An antibody Fv against an SEC-C motif-containing protein

The target is an SEC-C motif-containing protein from Actinomycetes.

Target sequence: MSQNTDNGLRCPCGTGETYGQCCGRFHAGSAAPTAEALMRSRYCAYALLARDPHRFGAYLHETWDPATRPALAELREPGPEWVRLQILGTTGGPFDDTATVEFVALYRDDDGARHRMHEHSRFRREGGPWLYIDGDVR

Starting Fv, with each chain numbered sequentially: VH: QVQLQQSGAELVRAGSSVKMSCKASGYTFTNRGMNWVKQRPGQGLEWIGYIFPSSGDTSYNEKFKGKTTLTVDRSSSTAYMQLRSLTSEDAAVYFCARGGQGMSRIFQSILDSWGQGTTLTVSS VL: DIQMTQTTSSLSASLGDRVTISCRASQDISKYLNWYQQKPDGTVKLLIYYASNLKSGVPSRFSGSGSGTDYSLTISNLEHEDIATYFCQQGKNRPLTFGGGTKLEIK

Modelled complex:
Amino acid sequence: MSQNTDNGLRCPCGTGETYGQCCGRFHAGSAAPTAEALMRSRYCAYALLARDPHRFGAYLHETWDPATRPALAELREPGPEWVRLQILGTTGGPFDDTATVEFVALYRDDDGARHRMHEHSRFRREGGPWLYIDGDVR
Amino acid sequence: QVQLQQSGAELVRAGSSVKMSCKASGYTFTNRGMNWVKQRPGQGLEWIGYIFPSSGDTSYNEKFKGKTTLTVDRSSSTAYMQLRSLTSEDAAVYFCARGGQGMSRIFQSILDSWGQGTTLTVSS
Amino acid sequence: DIQMTQTTSSLSASLGDRVTISCRASQDISKYLNWYQQKPDGTVKLLIYYASNLKSGVPSRFSGSGSGTDYSLTISNLEHEDIATYFCQQGKNRPLTFGGGTKLEIK
């Protein structure tokens, strides 16, 4: 198993760590310990999608609640340029099976227009790893 | 700058087939889904389905499954819609429309650029 | 399928007026609601996406609002170029579905 992504690059999620020491761990198979960590790793999968659509599309699909997730092929489709992520708040502690993450993501579409996405995301686990469910987008 | 140029009006006999085109320019054709929409005179709009050019994957409204086939030619940045077994119910204006971009299918269901429409008339 | 209803099929107003066009979904669509303008020549443009966001280049006299099942498009300071038919469309579930349209005329 190999990483096609430079582990030394700055992690796109904005923690200030290298990719390999941040979200790259979860892309390589480690379970994200919190909903925030999962959310950041999913943002990075979107941000890095063009580098390896099969790998990162699969990651998005595998970390998505089966009841709400899109088809795998759809998750491999090209997306916009993700510019910045800002976490606004979280809920859910170490003993909870549900959690939320509120964030803003800035992106640029392929027409060059800049956009702001504000989402209040919901997460769950059922004796296993965290999964993204859905969110309220503002 | 984004343009979706559709093929010209069609007059076709009932029972036959027609294939119309939508040529895209001003963006990377393989980066966005292409949707097709039907408008009968004096009526609302019906979504037919979409095709994603990079993969050729399609999603159809069940009402049009079996009636329509969506394809693309990546080298010419052109999407096609074929309608088969034409009846008077198929006489309409047909639009192609580009999908949006975002993290979810819901944003991809925003139709952010439209072609000028192709009028189909069906003769008996 | 989610049904979209625009109960007002046509609307007549004067230049400078403020008009509001309503759209109702048969179930909650969580603000996944878009507005389109179809000019008399048949050309269609996106005006508003996700209930309230203006497409780049759309005049600020256009605005959208709503949540749940009830949504509206407001046009302030009506101008001649606003003569068109306005359609709402839900993007929550496939198949995508549209309202029946509201034709705006200037008297």

All structures and binding outcomes described here are computed predictions, and none comes from an experiment.

The first design changes light arginine 94, in CDR-L3, to valine. Predicted affinity for this variant stays about the same. The arginine only grazes target Glu74, and the valine makes no lasting contact, so there appears to be little to lose. Elsewhere, heavy Ser54 settles against target Pro78 and heavy Met103 against target Phe103, without net benefit. The starting Fv remains the template, the best design so far, on which the next change is made.

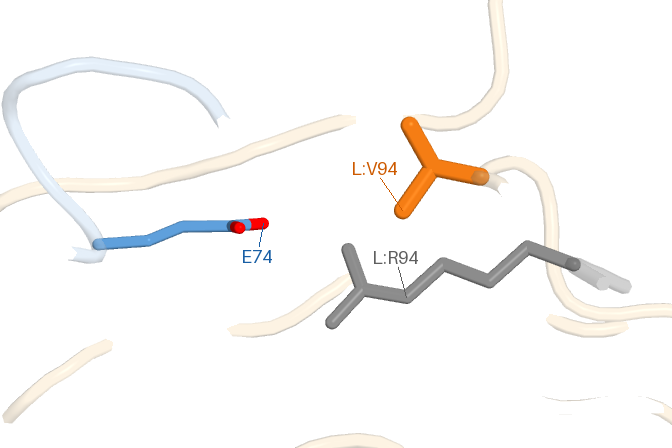
Light arginine 94 to valine beside target Glu74, with the old side chain in gray, the new one in orange and the target in blue. The close-ups each come from a single predicted structure, whose polar contacts are dashed; only those that persist from model to model count as bonds in the text.

The next design changes heavy aspartate 57, in CDR-H2, to valine. In this binder, the change is predicted to boost binding. The aspartate brushes target Ala73, while the valine has no steady partner. Heavy Ser54, Gln101 and Met103 gain packing against target Pro78, Gly79 and Phe103, respectively. Heavy Arg105 loses its salt bridge to target Glu74, but heavy Asp112 no longer sits close to the like charge of target Asp111. Removing a negative charge near target Glu74 and Glu77 may matter more than anything valine itself provides. This design becomes the template.

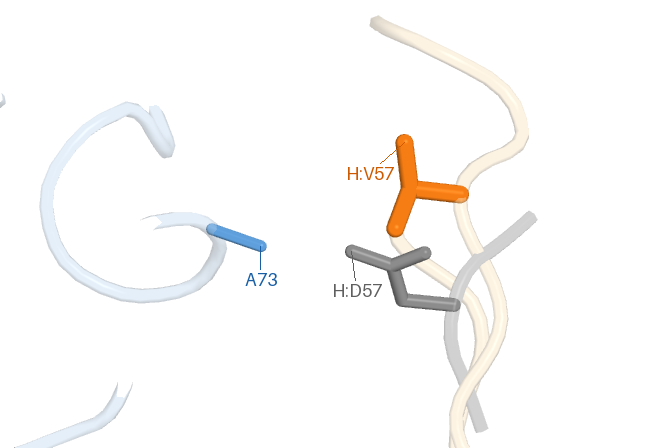
Heavy aspartate 57 to valine, shown with target Ala73.

Changing heavy asparagine 31, in CDR-H1, to tyrosine gives what is predicted to be a poorer binder than the template. The asparagine forms a hydrogen bond with target Asp110, whereas the tyrosine lies against target Pro78. Heavy Tyr27 comes to rest on target Asp110, and heavy Gln101 leaves target Gly79. The new packing apparently does not repay the loss of a well-placed polar contact, and the asparagine stays.

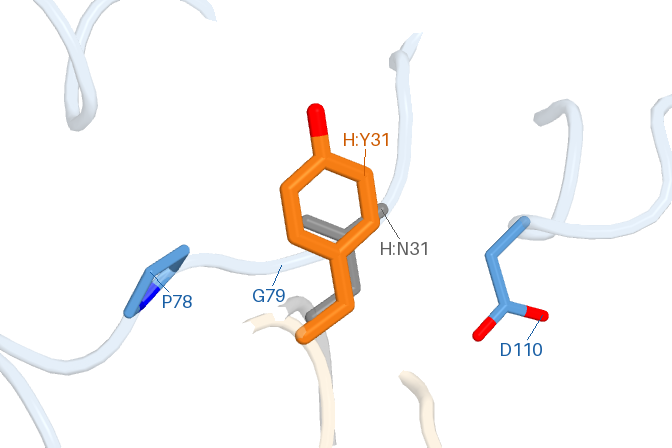
Heavy asparagine 31 to tyrosine, with target Pro78, Gly79 and Asp110.

Light arginine 94 is next changed to asparagine. Modelling suggests essentially unchanged binding to the target. In the current template the arginine forms a salt bridge with target Glu74, and the shorter, neutral asparagine finds no regular partner. Several heavy-chain contacts also lapse, but hydrogen bonds appear between the heavy Gln101 backbone and target Tyr107, and from light Tyr32 and Tyr50 to the target backbone at Gly135 and Val137. Either the salt bridge is worth little or these bonds offset its loss. The template is retained.

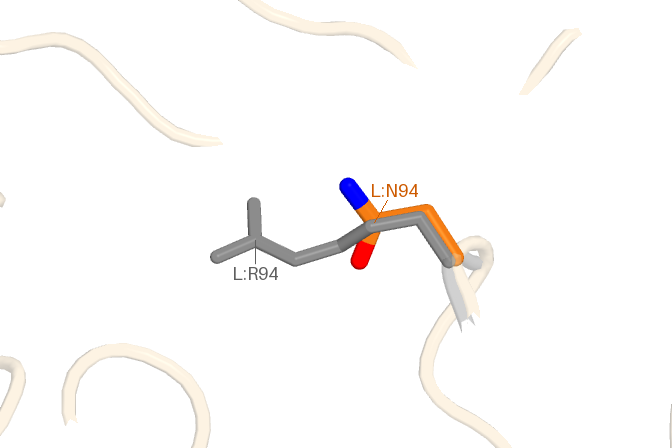
Light arginine 94 to asparagine, with the old binder laid onto the new pose and no target residue near enough to draw.

For binding to the target, changing heavy isoleucine 106 to leucine in CDR-H3 is predicted to be inconsequential. The isoleucine rests against target Val137, a contact that the differently branched leucine does not maintain. Heavy Gln101 gains packing with target Asp109 and Asp110, while heavy Asp112 again approaches the like-charged target Asp111. Gains and losses seem to balance, and the change is not carried forward.

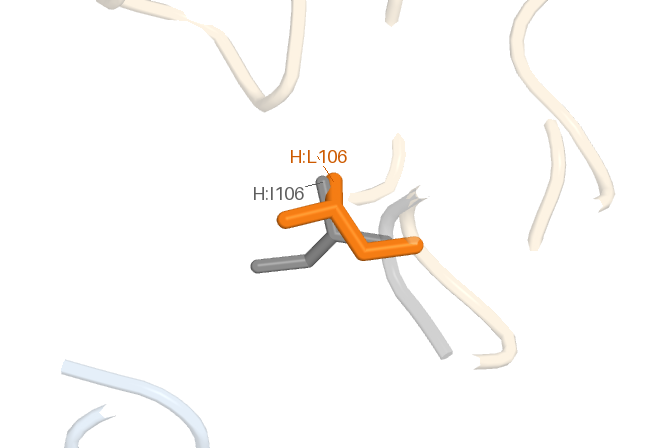
Heavy isoleucine 106 to leucine, with the old binder superimposed on the new pose and no target residue within drawing range.

The next design changes light tyrosine 49, a framework residue, to arginine. In silico, its affinity is on par with the template's. The tyrosine has no consistent contact, and the arginine only just reaches target His115. Heavy Arg32 gains a salt bridge to target Asp109, and heavy Gln101 engages target Tyr107 and Asp109. However, heavy Met103 loses its packing with target Tyr43 and Phe103 and its backbone hydrogen bond to target Tyr46. This looks like an even trade between two parts of the site, and the template stands.

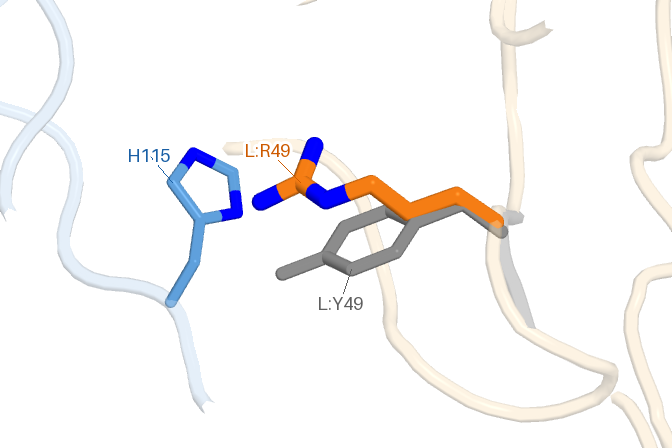
Light tyrosine 49 to arginine near target His115, with the old binder laid onto the new pose.

Heavy glycine 102, in CDR-H3, is changed to isoleucine. Predicted affinity for this variant falls steeply. The glycine lightly touches target Tyr46 and Trp82, but the variant cannot be placed reliably on the target, so its contacts are unknown. Glycine allows close approach and unusual backbone angles, and a bulky, branched side chain could interfere with either. The glycine is kept.

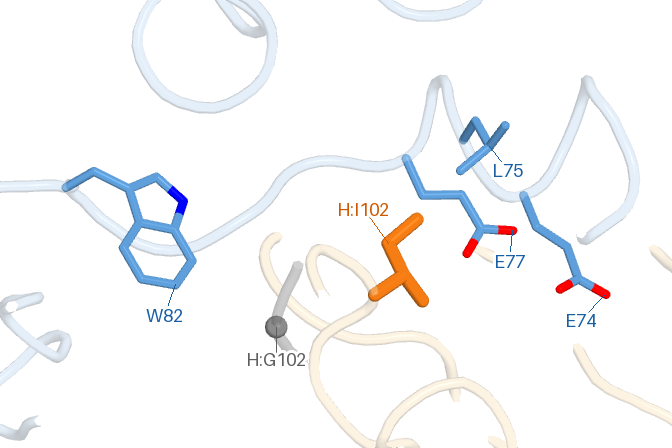
Heavy glycine 102 to isoleucine, with the variant laid onto the template's pose beside target Glu74, Leu75, Glu77 and Trp82.

Another design changes heavy glycine 102 to methionine. In this binder, the change is expected to reduce binding greatly. Again no trustworthy pose emerges. Methionine is unbranched and flexible, so branching alone cannot explain the result with isoleucine. More likely, the loop has little room for a large side chain beside target Tyr46 and Trp82, or needs a conformation that glycine permits. The template is unchanged.

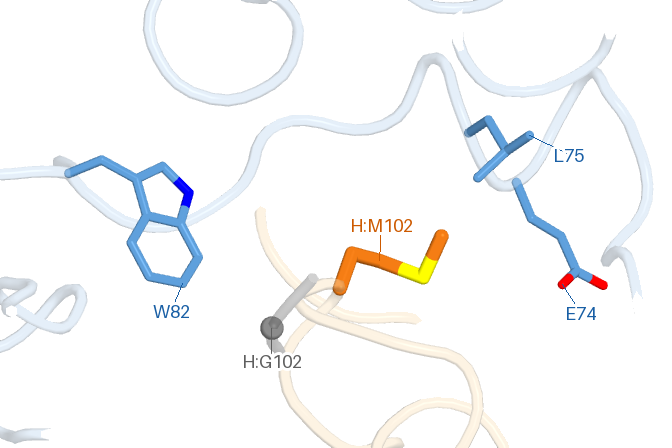
Heavy glycine 102 to methionine, with target Glu74, Leu75 and Trp82.

Changing heavy phenylalanine 52, in CDR-H2, to lysine yields a design predicted to bind far more poorly than the template. The phenylalanine ring lies against target Glu77. Although lysine might seem a natural partner for a glutamate, the variant has no dependable bound arrangement. The flat ring may supply packing, or support for its own loop, that a flexible charged chain cannot replace. The phenylalanine stays.

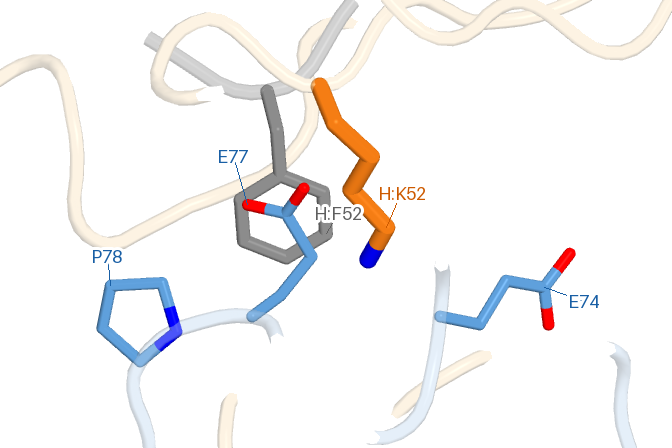
Heavy phenylalanine 52 to lysine, with target Glu74, Glu77 and Pro78.

Heavy phenylalanine 107, in CDR-H3, is changed to tyrosine. The calculation suggests poorer binding to the target. The phenylalanine nestles against target Met117 and Val137, whereas the tyrosine only skims target Tyr107 and Met117. Heavy Ser54 and Gln101 lose packing with target Pro78 and Gly79, and heavy Arg105 loses its hydrogen bond to the backbone of target Thr68. The added hydroxyl may be ill suited to the ring's nonpolar surroundings, and the change is dropped.

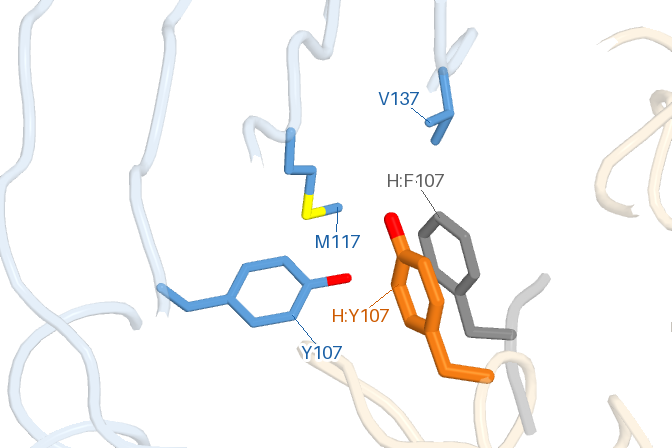
Heavy phenylalanine 107 to tyrosine, with target Tyr107, Met117 and Val137.

For binding to the target, changing heavy glycine 26 to arginine in CDR-H1 is predicted to be beneficial. Both residues make only glancing contact with target Asp111, so the contacts do not explain the gain. One possibility is longer-range attraction between the new positive charge and the acidic run of target Asp109, Asp110 and Asp111. This design, carrying heavy Arg26 and Val57, becomes the template.

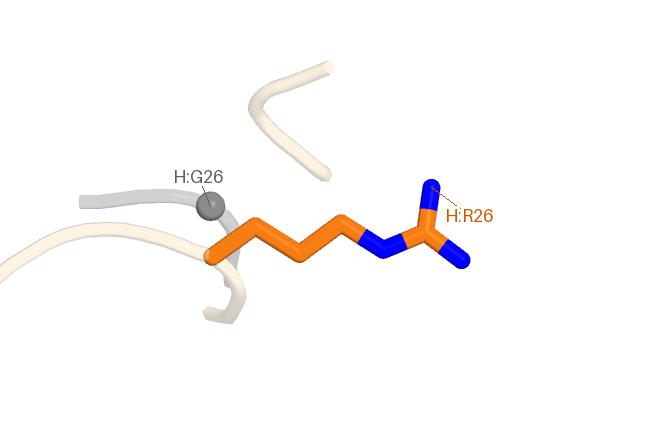
Heavy glycine 26 to arginine, with no target residue close enough to be shown.

Heavy phenylalanine 107 to tyrosine is then tried on this template. In silico, the variant's affinity declines. Here the phenylalanine contacts target Val137, while the tyrosine packs against both target Met117 and Val137, so lost packing cannot be the general explanation. A cost for drawing the hydroxyl away from water without giving it a hydrogen-bond partner would fit both tyrosine designs. The phenylalanine is again retained.

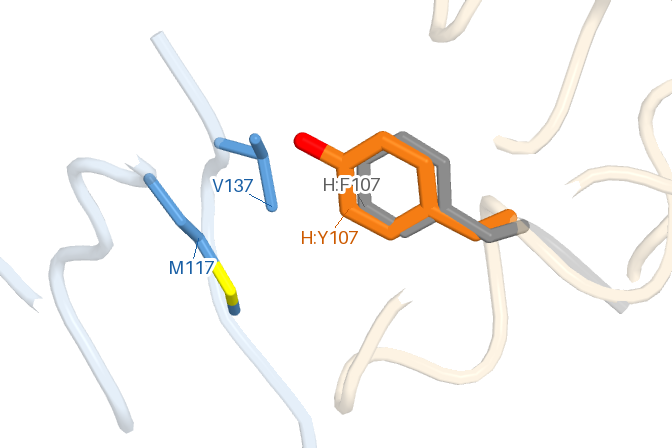
Heavy phenylalanine 107 to tyrosine, beside target Met117 and Val137.

The next design changes heavy threonine 28, in CDR-H1, to arginine. Predicted affinity for this variant holds roughly level. The threonine already sits against target Asp110. The arginine keeps that packing and adds a salt bridge and a backbone hydrogen bond to the same residue, while light Tyr50 meets target Val137. The cost of desolvating the charges and ordering a long side chain may cancel these gains. The template keeps its threonine.

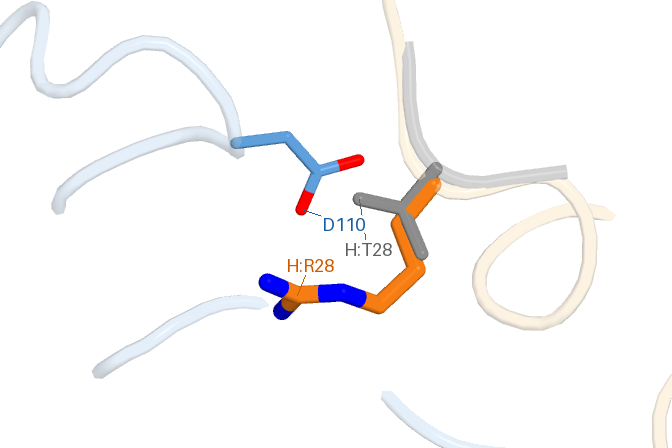
Heavy threonine 28 to arginine, shown with target Asp110.

Heavy serine 104, in CDR-H3, is changed to asparagine. In this binder, the change strongly boosts predicted binding. The serine makes only marginal contact with target Met117, Glu119 and Val137. The asparagine forms hydrogen bonds to target Glu119 and the backbone of target Gly135, and packs against target Glu119 and Val137. Its longer amide side chain appears to bridge polar groups that the serine hydroxyl cannot engage. Heavy Ile106 loses its contact with target Val137, apparently at little cost. This design becomes the template.

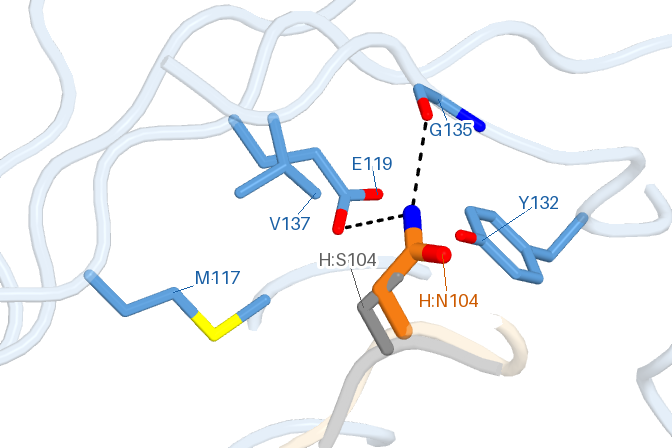
Heavy serine 104 to asparagine, among target Met117, Glu119, Tyr132, Gly135 and Val137.

Changing heavy methionine 103, in CDR-H3, to proline gives what is expected to be a much poorer binder than the template. The methionine lies among target Tyr43, Tyr46, Trp82, Phe103 and Met117, and its backbone forms a hydrogen bond with target Tyr46. Proline packs only against target Trp82, Tyr107 and Met117, and the hydrogen bond is gone. Its short ring, which restricts the backbone and leaves no amide hydrogen, probably cannot fill this aromatic pocket. The pose shifts, parting heavy Thr28 from target Asp110, and new salt bridges from heavy Arg32 and Arg98 to the target's acidic run do not compensate. The methionine stays.

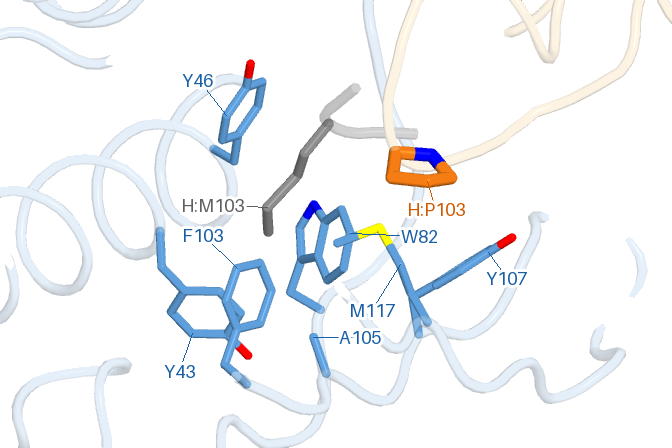
Heavy methionine 103 to proline, with target Tyr43, Tyr46, Trp82, Phe103, Tyr107 and Met117.

Heavy glutamine 108, in CDR-H3, is changed to tyrosine. Modelling suggests that binding is about unchanged. The glutamine scarcely reaches target Glu74, whereas the tyrosine ring spreads over target Pro70, Glu74 and Leu75, and heavy Arg105 gains packing with target Trp64. At target Asp110, heavy Tyr27 and Arg32 move in as heavy Thr28 loses its hydrogen bonds and packing. That rearrangement may offset the added surface, and the change is not adopted.

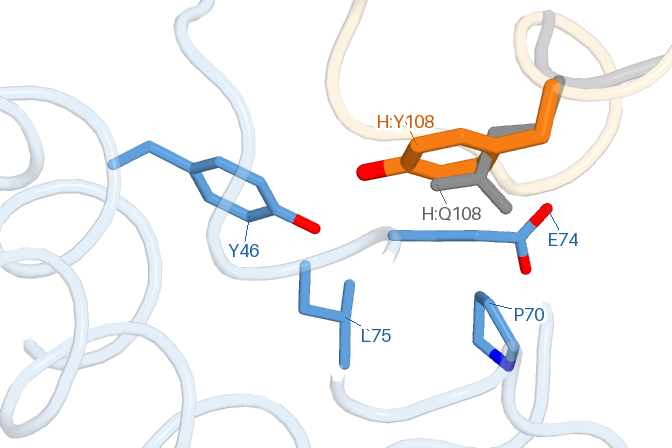
Heavy glutamine 108 to tyrosine, with target Tyr46, Pro70, Glu74 and Leu75.

The best design overall carries three heavy-chain changes: glycine 26 to arginine, aspartate 57 to valine and serine 104 to asparagine. It is predicted to bind far better than the starting Fv, and its interface is modelled with confidence.

Final sequence: VH: QVQLQQSGAELVRAGSSVKMSCKASRYTFTNRGMNWVKQRPGQGLEWIGYIFPSSGVTSYNEKFKGKTTLTVDRSSSTAYMQLRSLTSEDAAVYFCARGGQGMNRIFQSILDSWGQGTTLTVSS VL: DIQMTQTTSSLSASLGDRVTISCRASQDISKYLNWYQQKPDGTVKLLIYYASNLKSGVPSRFSGSGSGTDYSLTISNLEHEDIATYFCQQGKNRPLTFGGGTKLEIK

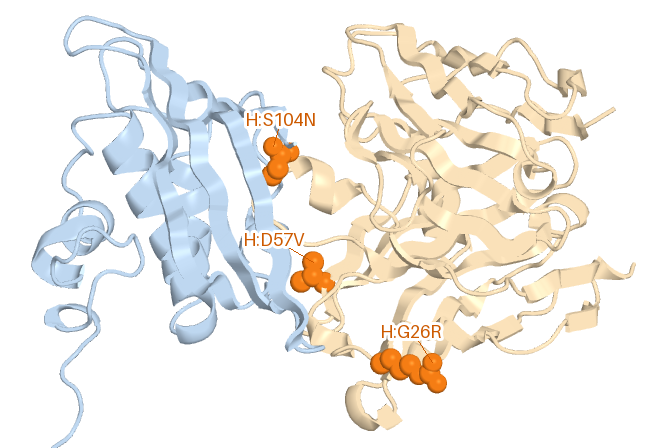
The whole final complex, with the target in pale blue, the binder in pale orange and the side chains that differ from the start as orange spheres.

The predictions favor an interface centered on CDR-H3. They call for glycine at heavy 102, a long, flexible nonpolar methionine at heavy 103 for the target's aromatic pocket, an asparagine amide at heavy 104 for target Glu119 and Gly135, and a plain phenyl ring at heavy 107 against target Met117 and Val137. In CDR-H2 they favor the ring of heavy Phe52 against target Glu74 and Glu77, which also accept hydrogen bonds from heavy Tyr50, Ser54 and Ser55. Heavy Thr28 holds target Asp110, and light Tyr50 and Asn53 engage the target's C-terminal residues.

Around the edge of this acidic site, the predictions favor less negative charge, as with heavy Val57 and Arg26, although an extra arginine or salt bridge does not always help. They tolerate the changes tried at light 49 and 94 and heavy 28, 106 and 108, without gain. They disfavor bulk at heavy 102, proline at heavy 103, lysine at heavy 52 and, less severely, tyrosine at heavy 31 or 107.